# Mutating a minibinder against a bacterial cupin domain

The target is a bacterial Cupin 2 conserved barrel domain-containing protein, and the sequence used here may be a single domain of it. The binder is a helical miniprotein of 91 residues.

Target sequence: MTKQALTEPDTIAPLADQASPDMYAELVNTGVSRLARMVMPPGATDAPHRLPEEIVYFIRGGTLSIRLEDGTSVEKEVADGEVMHNGPWTHQVTNAGENEIEAIIFERLDNDIEGADNG

Starting binder: MARRRRRRYRRYLGEEELPVVDAAFDIFFDFMEALGYSEEEIEAFMDEFLDQMEGLFEDYDKGLISRREFYRRFFRILLRNLELVLELARR

The predicted pose of the binder on its target:
């Protein structure tokens, strides 16, 4: 990679609101679950960030350009009211359209060790 | 553990919606567990939650509303209940 496709080797990609506080706001965080709001103006690009398993509900949709960990990009058009369900991934998002995009993001934070041996 | 709560609503949903709704409830109840709710409290809340949504699930199953409208109402109700759960936990 040219230094890194999205992040450097010995770093943990930050959560979206830590990396791009202008576009992401954490509404709730309990340590195991998180609710965040995304608002992206036209043409905006966020910083690379890691997301756990997530459900994204688009209040206002648009055209997203998503840069993946390997450096490739995909465009995705999402409608108002559209829902996406994704496993963990790291990416960088650009609002490639002409309208503001707004979404609510439900996240299941990594807490996989907590009950493994105690369960 | 919060047994069988996901199974009650599954009869109303198709293969496209079921994974989304399952994951949404899994995330919500992981949230409640982290806040200290017991499995009994989570099950009681789930029963109440399903009561709130019963008409929505039925309307969707009957084809009376679109998938987009189903999701809009489902997530609106889910978010409202999340605020309540958080408020109660802070006391």
């Amino acid at each position: 990679m040219t230094k890194q496709a999205l992040t450097e080797p010995d770093t943990i990609a930050p959560l979206a609101d830590q990396a791009s506080p202008d576009m992401y706001a954490e509404l709730v965080n309990t340590g195991v679950s998180r609710l965040a709001r995304m608002v992206m103006p036209p043409g905006a690009t966020d910083a690379p960030h890691r997301l756990p398993e997530e459900i994204v509900y688009f209040i206002r949709g648009g055209t997203l350009s998503i840069r993946l960990e390997d450096g490739t990009s995909v465009e995705k058009e999402v409608a108002d009211g559209e829902v996406m369900h994704n496993g963990p991934w790291t990416h960088q998002v650009t609002n490639a359209g002409e309208n503001e995009i707004e979404a609510i993001i439900f996240e299941r934070l990594d807490n996989d060790i907590e009950g493994a041996d105690n369960g | 553990m919060a047994r069988r709560r996901r199974r009650r609503y599954r009869r109303y949903l198709g293969e496209e919606e079921l994974p989304v709704v399952d994951a949404a409830f899994d995330i919500f109840f992981d949230f409640m567990e982290a806040l200290g709710y017991s499995e009994e409290e989570i099950e009681a809340f789930m029963d109440e939650f399903l009561d709130q949504m019963e008409g929505l699930f039925e309307d969707y199953d009957k084809g009376l509303i679109s998938r987009r409208e189903f999701y809009r109402r489902f997530f609106r109700i889910l978010l409202r209940n999340l605020e309540l759960v958080l408020e109660l936990a802070r006391r």

The site lies mostly on the target's strands. It includes the nonpolar and aromatic residues V28, L35, I55, Y57, V83, I104 and F106, along with polar ones such as T30, S33, E53 and R108. The binder meets it with helices 2 and 4.

All structures and binding effects described here come from computation, not measurement. Each mutant is made from, and compared with, the best design so far, called the baseline.

## Mutant 1: A34D

Does A34D, in helix 2, do anything to binding at all?

Result: Not really; it is predicted to be neutral, and the baseline stays. Alanine and aspartate both rest against target T30. That polar loop residue plausibly tolerates a charged neighbor, but the aspartate finds no new partner.

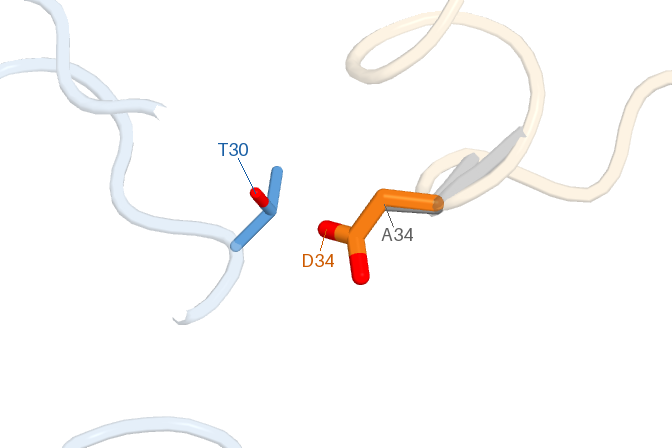
A34D beside target T30, with the old side chain gray, the new one orange and the target's residues blue. These views use one predicted model apiece and draw its polar contacts as dashes; the description keeps to bonds found in a majority of the models.

## Mutant 2: F31L and L78M

If F31L and L78M go into the binder, is the complex more or less stable?

Result: About equally stable in the prediction, so neither is kept. In helix 2, leucine retains the contacts of F31 with target V28 and T30 but loses S33. In helix 4, methionine gives up the contact of L78 with target F106. The contacts do not explain why these losses cost so little.

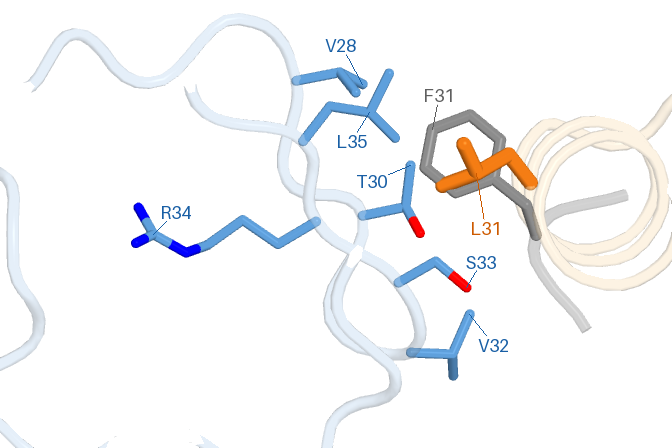
F31L near target V28, T30 and S33.

## Mutant 3: V20F and I27K

Does the variant with V20F and I27K, both in helix 2, represent an improvement in binding?

Result: No, a predicted regression, and it is dropped. In the baseline, V20 touches target V83 and H85, while I27 lies against target R108. The mutant cannot be placed reliably, so its contacts are unknown. The ring may be too bulky, or the lysine may repel target R108.

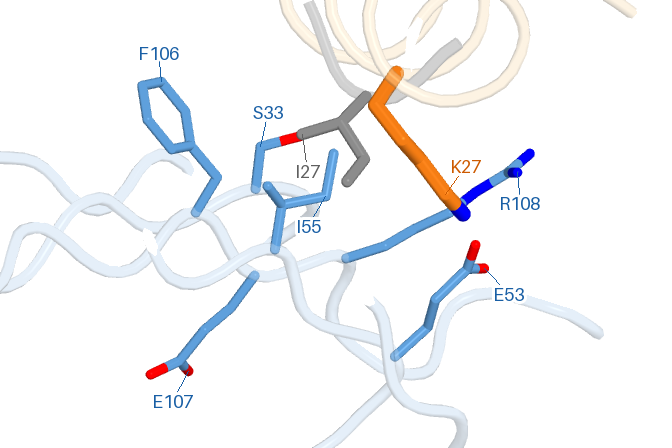
I27K laid onto the earlier pose, near target S33, F106 and R108.

## Mutant 4: L35F

Does L35F, in the binder's helix 2, have any effect on binding?

Result: Yes, it greatly strengthens predicted binding and joins the baseline. The leucine has no lasting contact with the target, whereas phenylalanine reaches target V28. The larger ring probably buries nonpolar surface that leucine leaves uncovered.

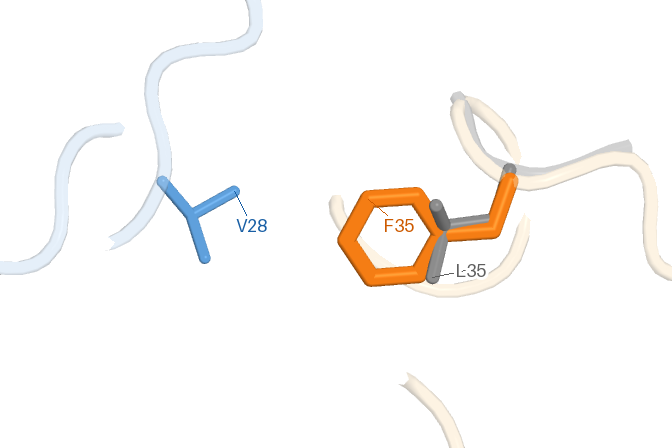
Binder mutation L35F beside target V28.

## Mutant 5: Y71N and F75W

With Y71N and F75W in helix 4, is the complex more or less stable?

Result: Far less stable, as modelled, and the pair is discarded. Binder position 71 still touches target V83, and position 75 still meets target I55, Y57, V83 and F106, so the partners alone do not explain the drop. Tryptophan may fit the space poorly, or the small, polar asparagine may cover the valine less well than tyrosine.

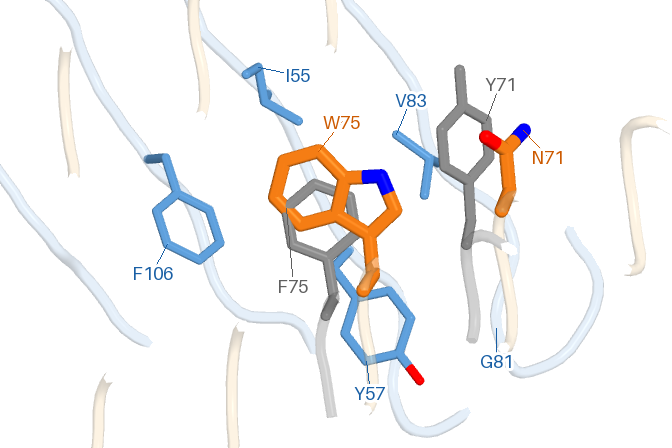
Y71N and F75W with target I55, Y57, V83 and F106.

## Mutant 6: F75L and L79F

Is the variant with F75L and L79F an improvement in binding?

Result: No, a large predicted regression, and the baseline holds. In the baseline, F75 sits among the target's nonpolar strand residues, and L79, a helical turn away, touches target Y57, I104 and F106. The mutant has no dependable placement. The swap preserves composition, which suggests that where the ring sits matters as well as overall hydrophobicity.

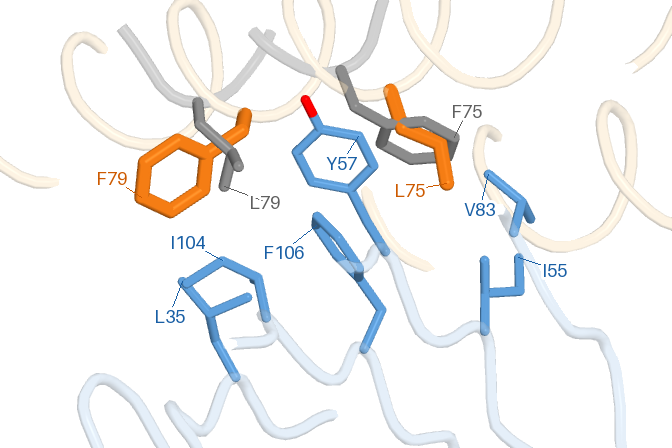
F75L and L79F among target I55, Y57, V83, I104 and F106.

## Mutant 7: R68Q and R76P

Do R68Q and R76P, in helix 4, do anything to binding?

Result: Yes, they strengthen predicted binding, and both are carried forward. Binder R68 lies against target A79 and G81, while its replacement only grazes target E82. Binder R76 hardly reaches target Y57, but proline settles against it. Proline often strains a helix, yet its ring may suit this aromatic neighbor. Neither mutation is tested alone, so the credit belongs to the pair.

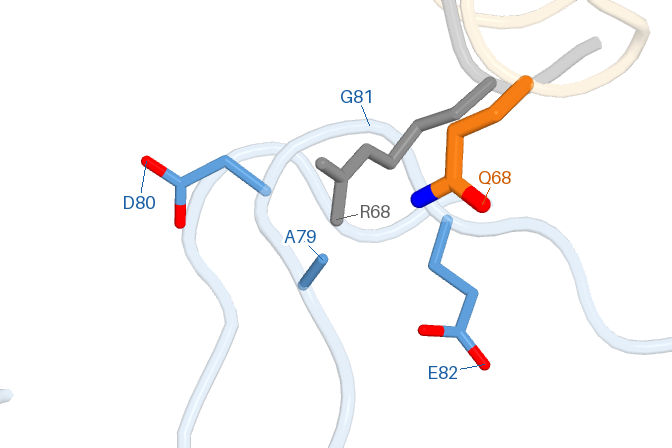
R68Q near target A79, D80, G81 and E82.

## Mutant 8: A23M

If A23M goes into helix 2, is the complex more or less stable?

Result: More stable by prediction, making this the new baseline. Alanine touches only target I55, while methionine also reaches E53, E54 and R108. Its flexible chain probably fills space along the nonpolar stems of these charged residues. Nearby, binder D30 gains contact with target T30, and binder D26 stops packing against target R108.

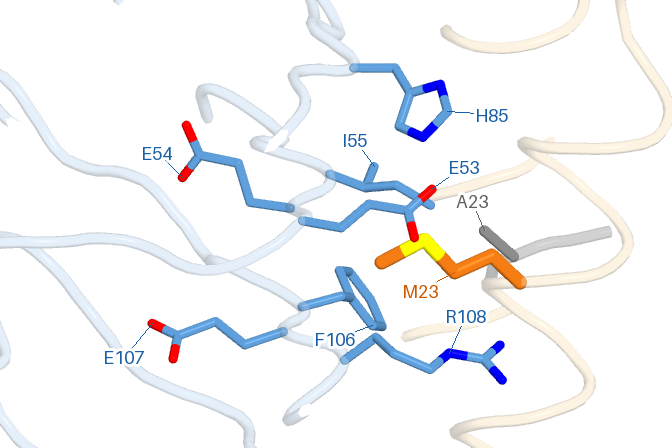
A23M with target E53, E54, I55 and R108.

## Mutant 9: Y12L and R72K

Does the variant with Y12L and R72K improve binding?

Result: No; predicted binding is neither better nor worse, and neither is adopted. Position 12, in helix 1, makes no lasting target contact with either side chain. In helix 4, lysine rests on target G81 just as arginine does.

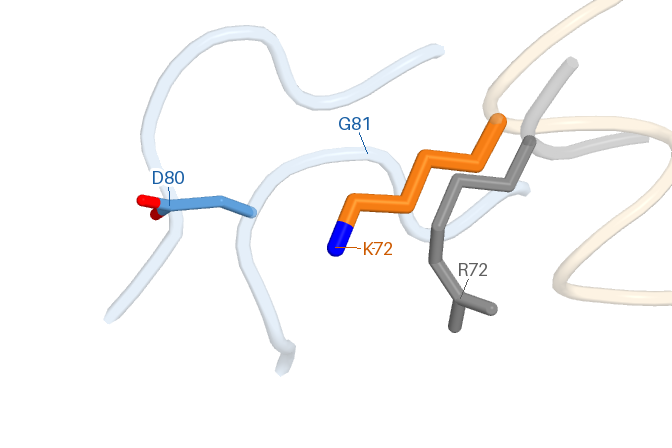
R72K beside target D80 and G81.

## Mutant 10: R72K

Does R72K by itself do anything to binding?

Result: Not really; it is computed to be neutral, so R72 stays. The positive charge and the contact with target G81 both survive. This suggests that the previous pair hides no large, opposing effects.

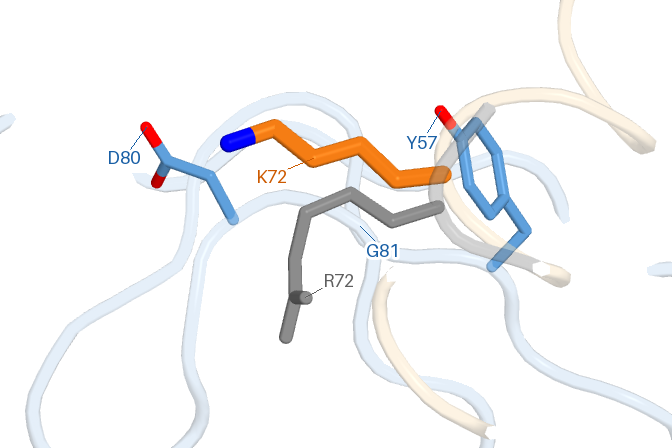
R72K with target Y57, D80 and G81.

## Mutant 11: A24K

With A24K in helix 2, is the complex more or less stable?

Result: Far less stable in the prediction, and alanine is retained. Binder A24 only brushes target I55, and the mutant's position on the target is uncertain. A long, charged side chain may have neither room nor water enough beside that nonpolar residue. A light contact need not mean that a position is free to change.

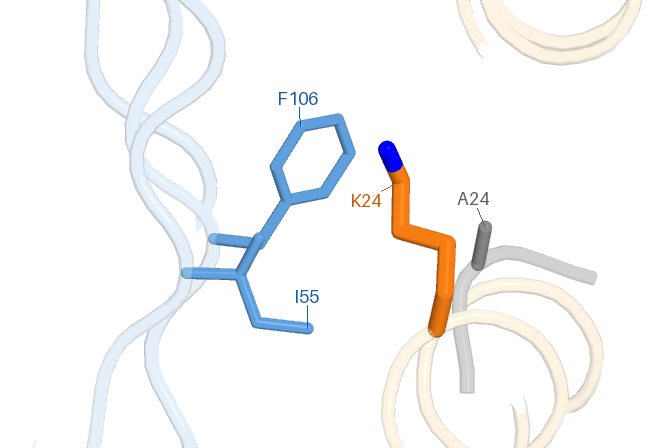
A24K near target I55 and F106.

## Mutant 12: L79E and L82K

Does the variant with L79E and L82K, in helix 4, represent an improvement?

Result: No, a large regression in predicted binding, and it is set aside. Binder L79 lies against target Y57, I104 and F106, whereas glutamate merely skims target L35 and I104. Lysine at binder position 82 makes fuller contact with target L35 than leucine does. The likely cost is placing charges against nonpolar surface, though their shares cannot be separated.

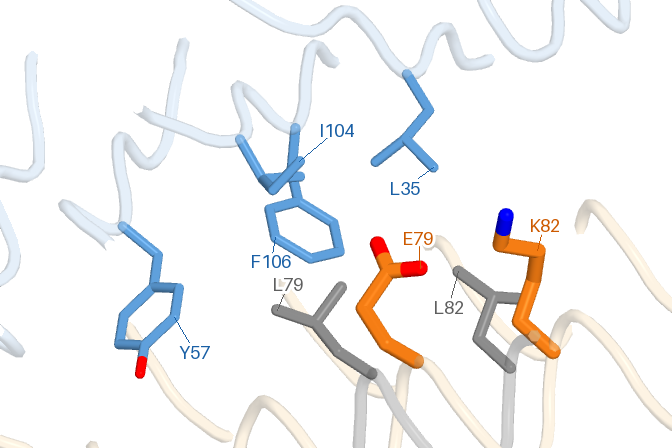
L79E and L82K with target L35, Y57, I104 and F106.

## Mutant 13: M23R

Does M23R have any effect on binding?

Result: Yes, it weakens predicted binding, so methionine stays. Arginine keeps contact with target E53 and I55 and forms a salt bridge to E53, but it loses E54 and brings its positive charge close to target R108. Binder D26 also loses its salt bridge to that arginine. These costs appear to outweigh the gains, which include a hydrogen bond from binder Q68 to the target V83 backbone and contact between binder L82 and target L35.

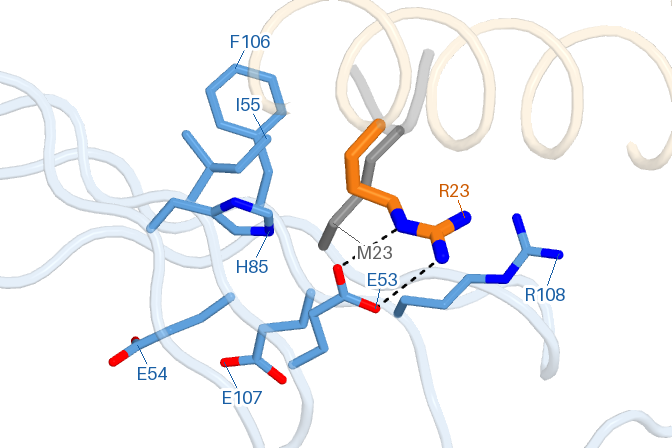
M23R among target E53, E54, I55 and R108.

## Mutant 14: F75Q

If F75Q goes into the binder, is the complex more or less stable?

Result: Far less stable, as computed, and F75 remains. Glutamine touches target Y57 and makes a backbone hydrogen bond with it, but abandons target I55, V83 and F106. Binder P76 also loses target Y57, and binder L79 loses target F106. The hydrogen bond seems a poor trade for the ring's broad nonpolar contact.

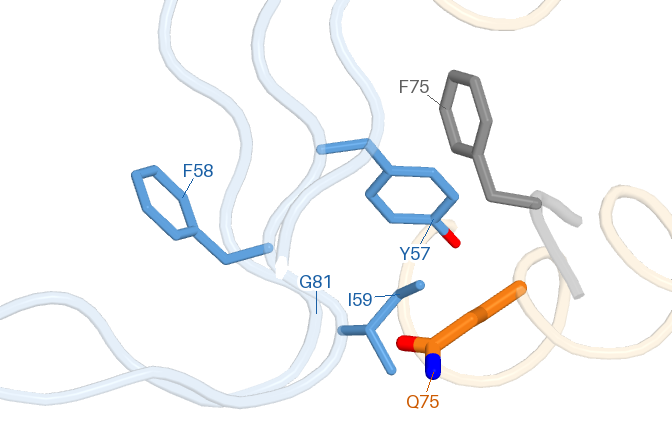
F75Q near target Y57, F58, I59 and G81.

## Mutant 15: L79Y

Is the L79Y variant an improvement in binding?

Result: No; expected binding is about the same, and leucine stays. Tyrosine holds on to target Y57 and I104 but loses F106. Meanwhile binder Q68 gains a hydrogen bond to the target V83 backbone, and binder L82 meets target L35, perhaps compensating. Since a ring is tolerated here, F75L becomes the likelier cause of the drop in mutant 6.

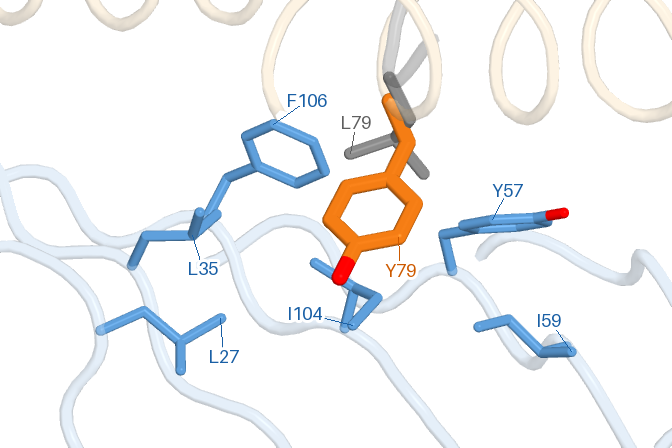
L79Y with target L35, Y57, I104 and F106.

## Mutant 16: P76Y

Does P76Y do anything to binding at all?

Result: Not really; the prediction is neutral, and proline is kept. Tyrosine touches target Y57 more lightly than proline does, while binder L82 gains contact with target L35. The benefit seen in mutant 7 therefore seems not to require proline specifically.

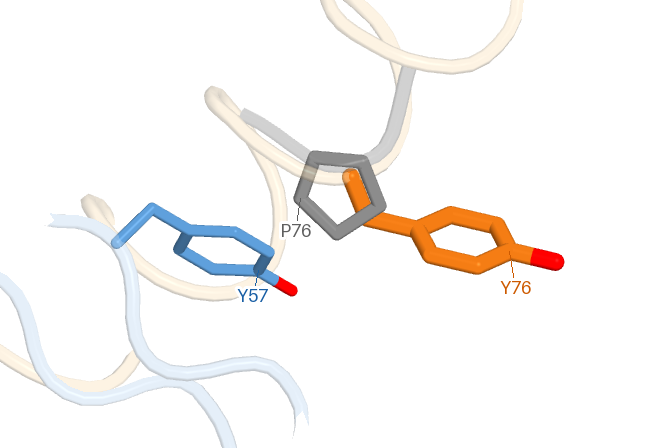
P76Y beside target Y57.

## The final design

The best design comes from mutant 8 and carries A23M, L35F, R68Q and R76P. It is predicted to bind far better than the start, and its interface is modelled with confidence.

Final binder: MARRRRRRYRRYLGEEELPVVDMAFDIFFDFMEAFGYSEEEIEAFMDEFLDQMEGLFEDYDKGLISRQEFYRRFFPILLRNLELVLELARR

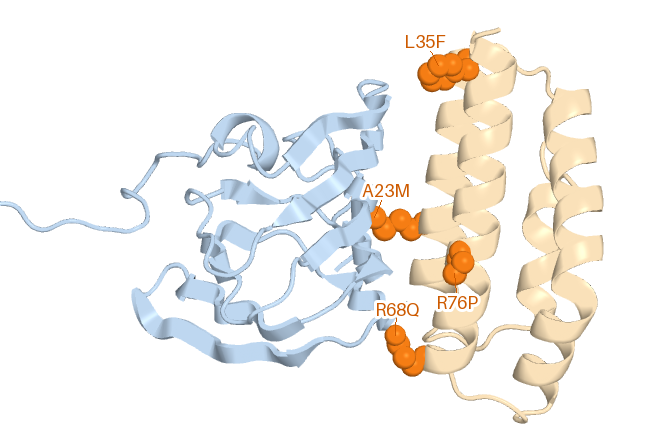
The whole final complex, with the target pale blue, the binder pale orange and the side chains that differ from the start as orange spheres.

## What this target wants from a binder

The predictions favor a well-fitted nonpolar face on helix 4. Binder F75 covers target I55, Y57, V83 and F106, and every mutant that replaces it fares far worse. Beside it, position 79 accepts leucine or tyrosine against target Y57 and I104. Binder Q68 and P76 are favored as a pair over the original arginines, although position 76 also accepts tyrosine, and position 72 takes arginine or lysine.

On helix 2, the predictions favor nonpolar side chains with enough reach: phenylalanine at 35 for target V28, and methionine at 23 for target I55 and its charged neighbors. Polar contacts accompany these in the final model, with binder D26 forming a salt bridge to target R108 and binder D30 hydrogen bonding to target T30 and S33.

The binder changes to avoid, by these predictions, are lysine at 24, arginine at 23 and glutamine at 75. Also disfavored, though tested only in pairs, are V20F with I27K, Y71N with F75W, F75L with L79F, and L79E with L82K. New charge appears tolerable beside the target's T30 loop, but is best kept away from its nonpolar strand surface.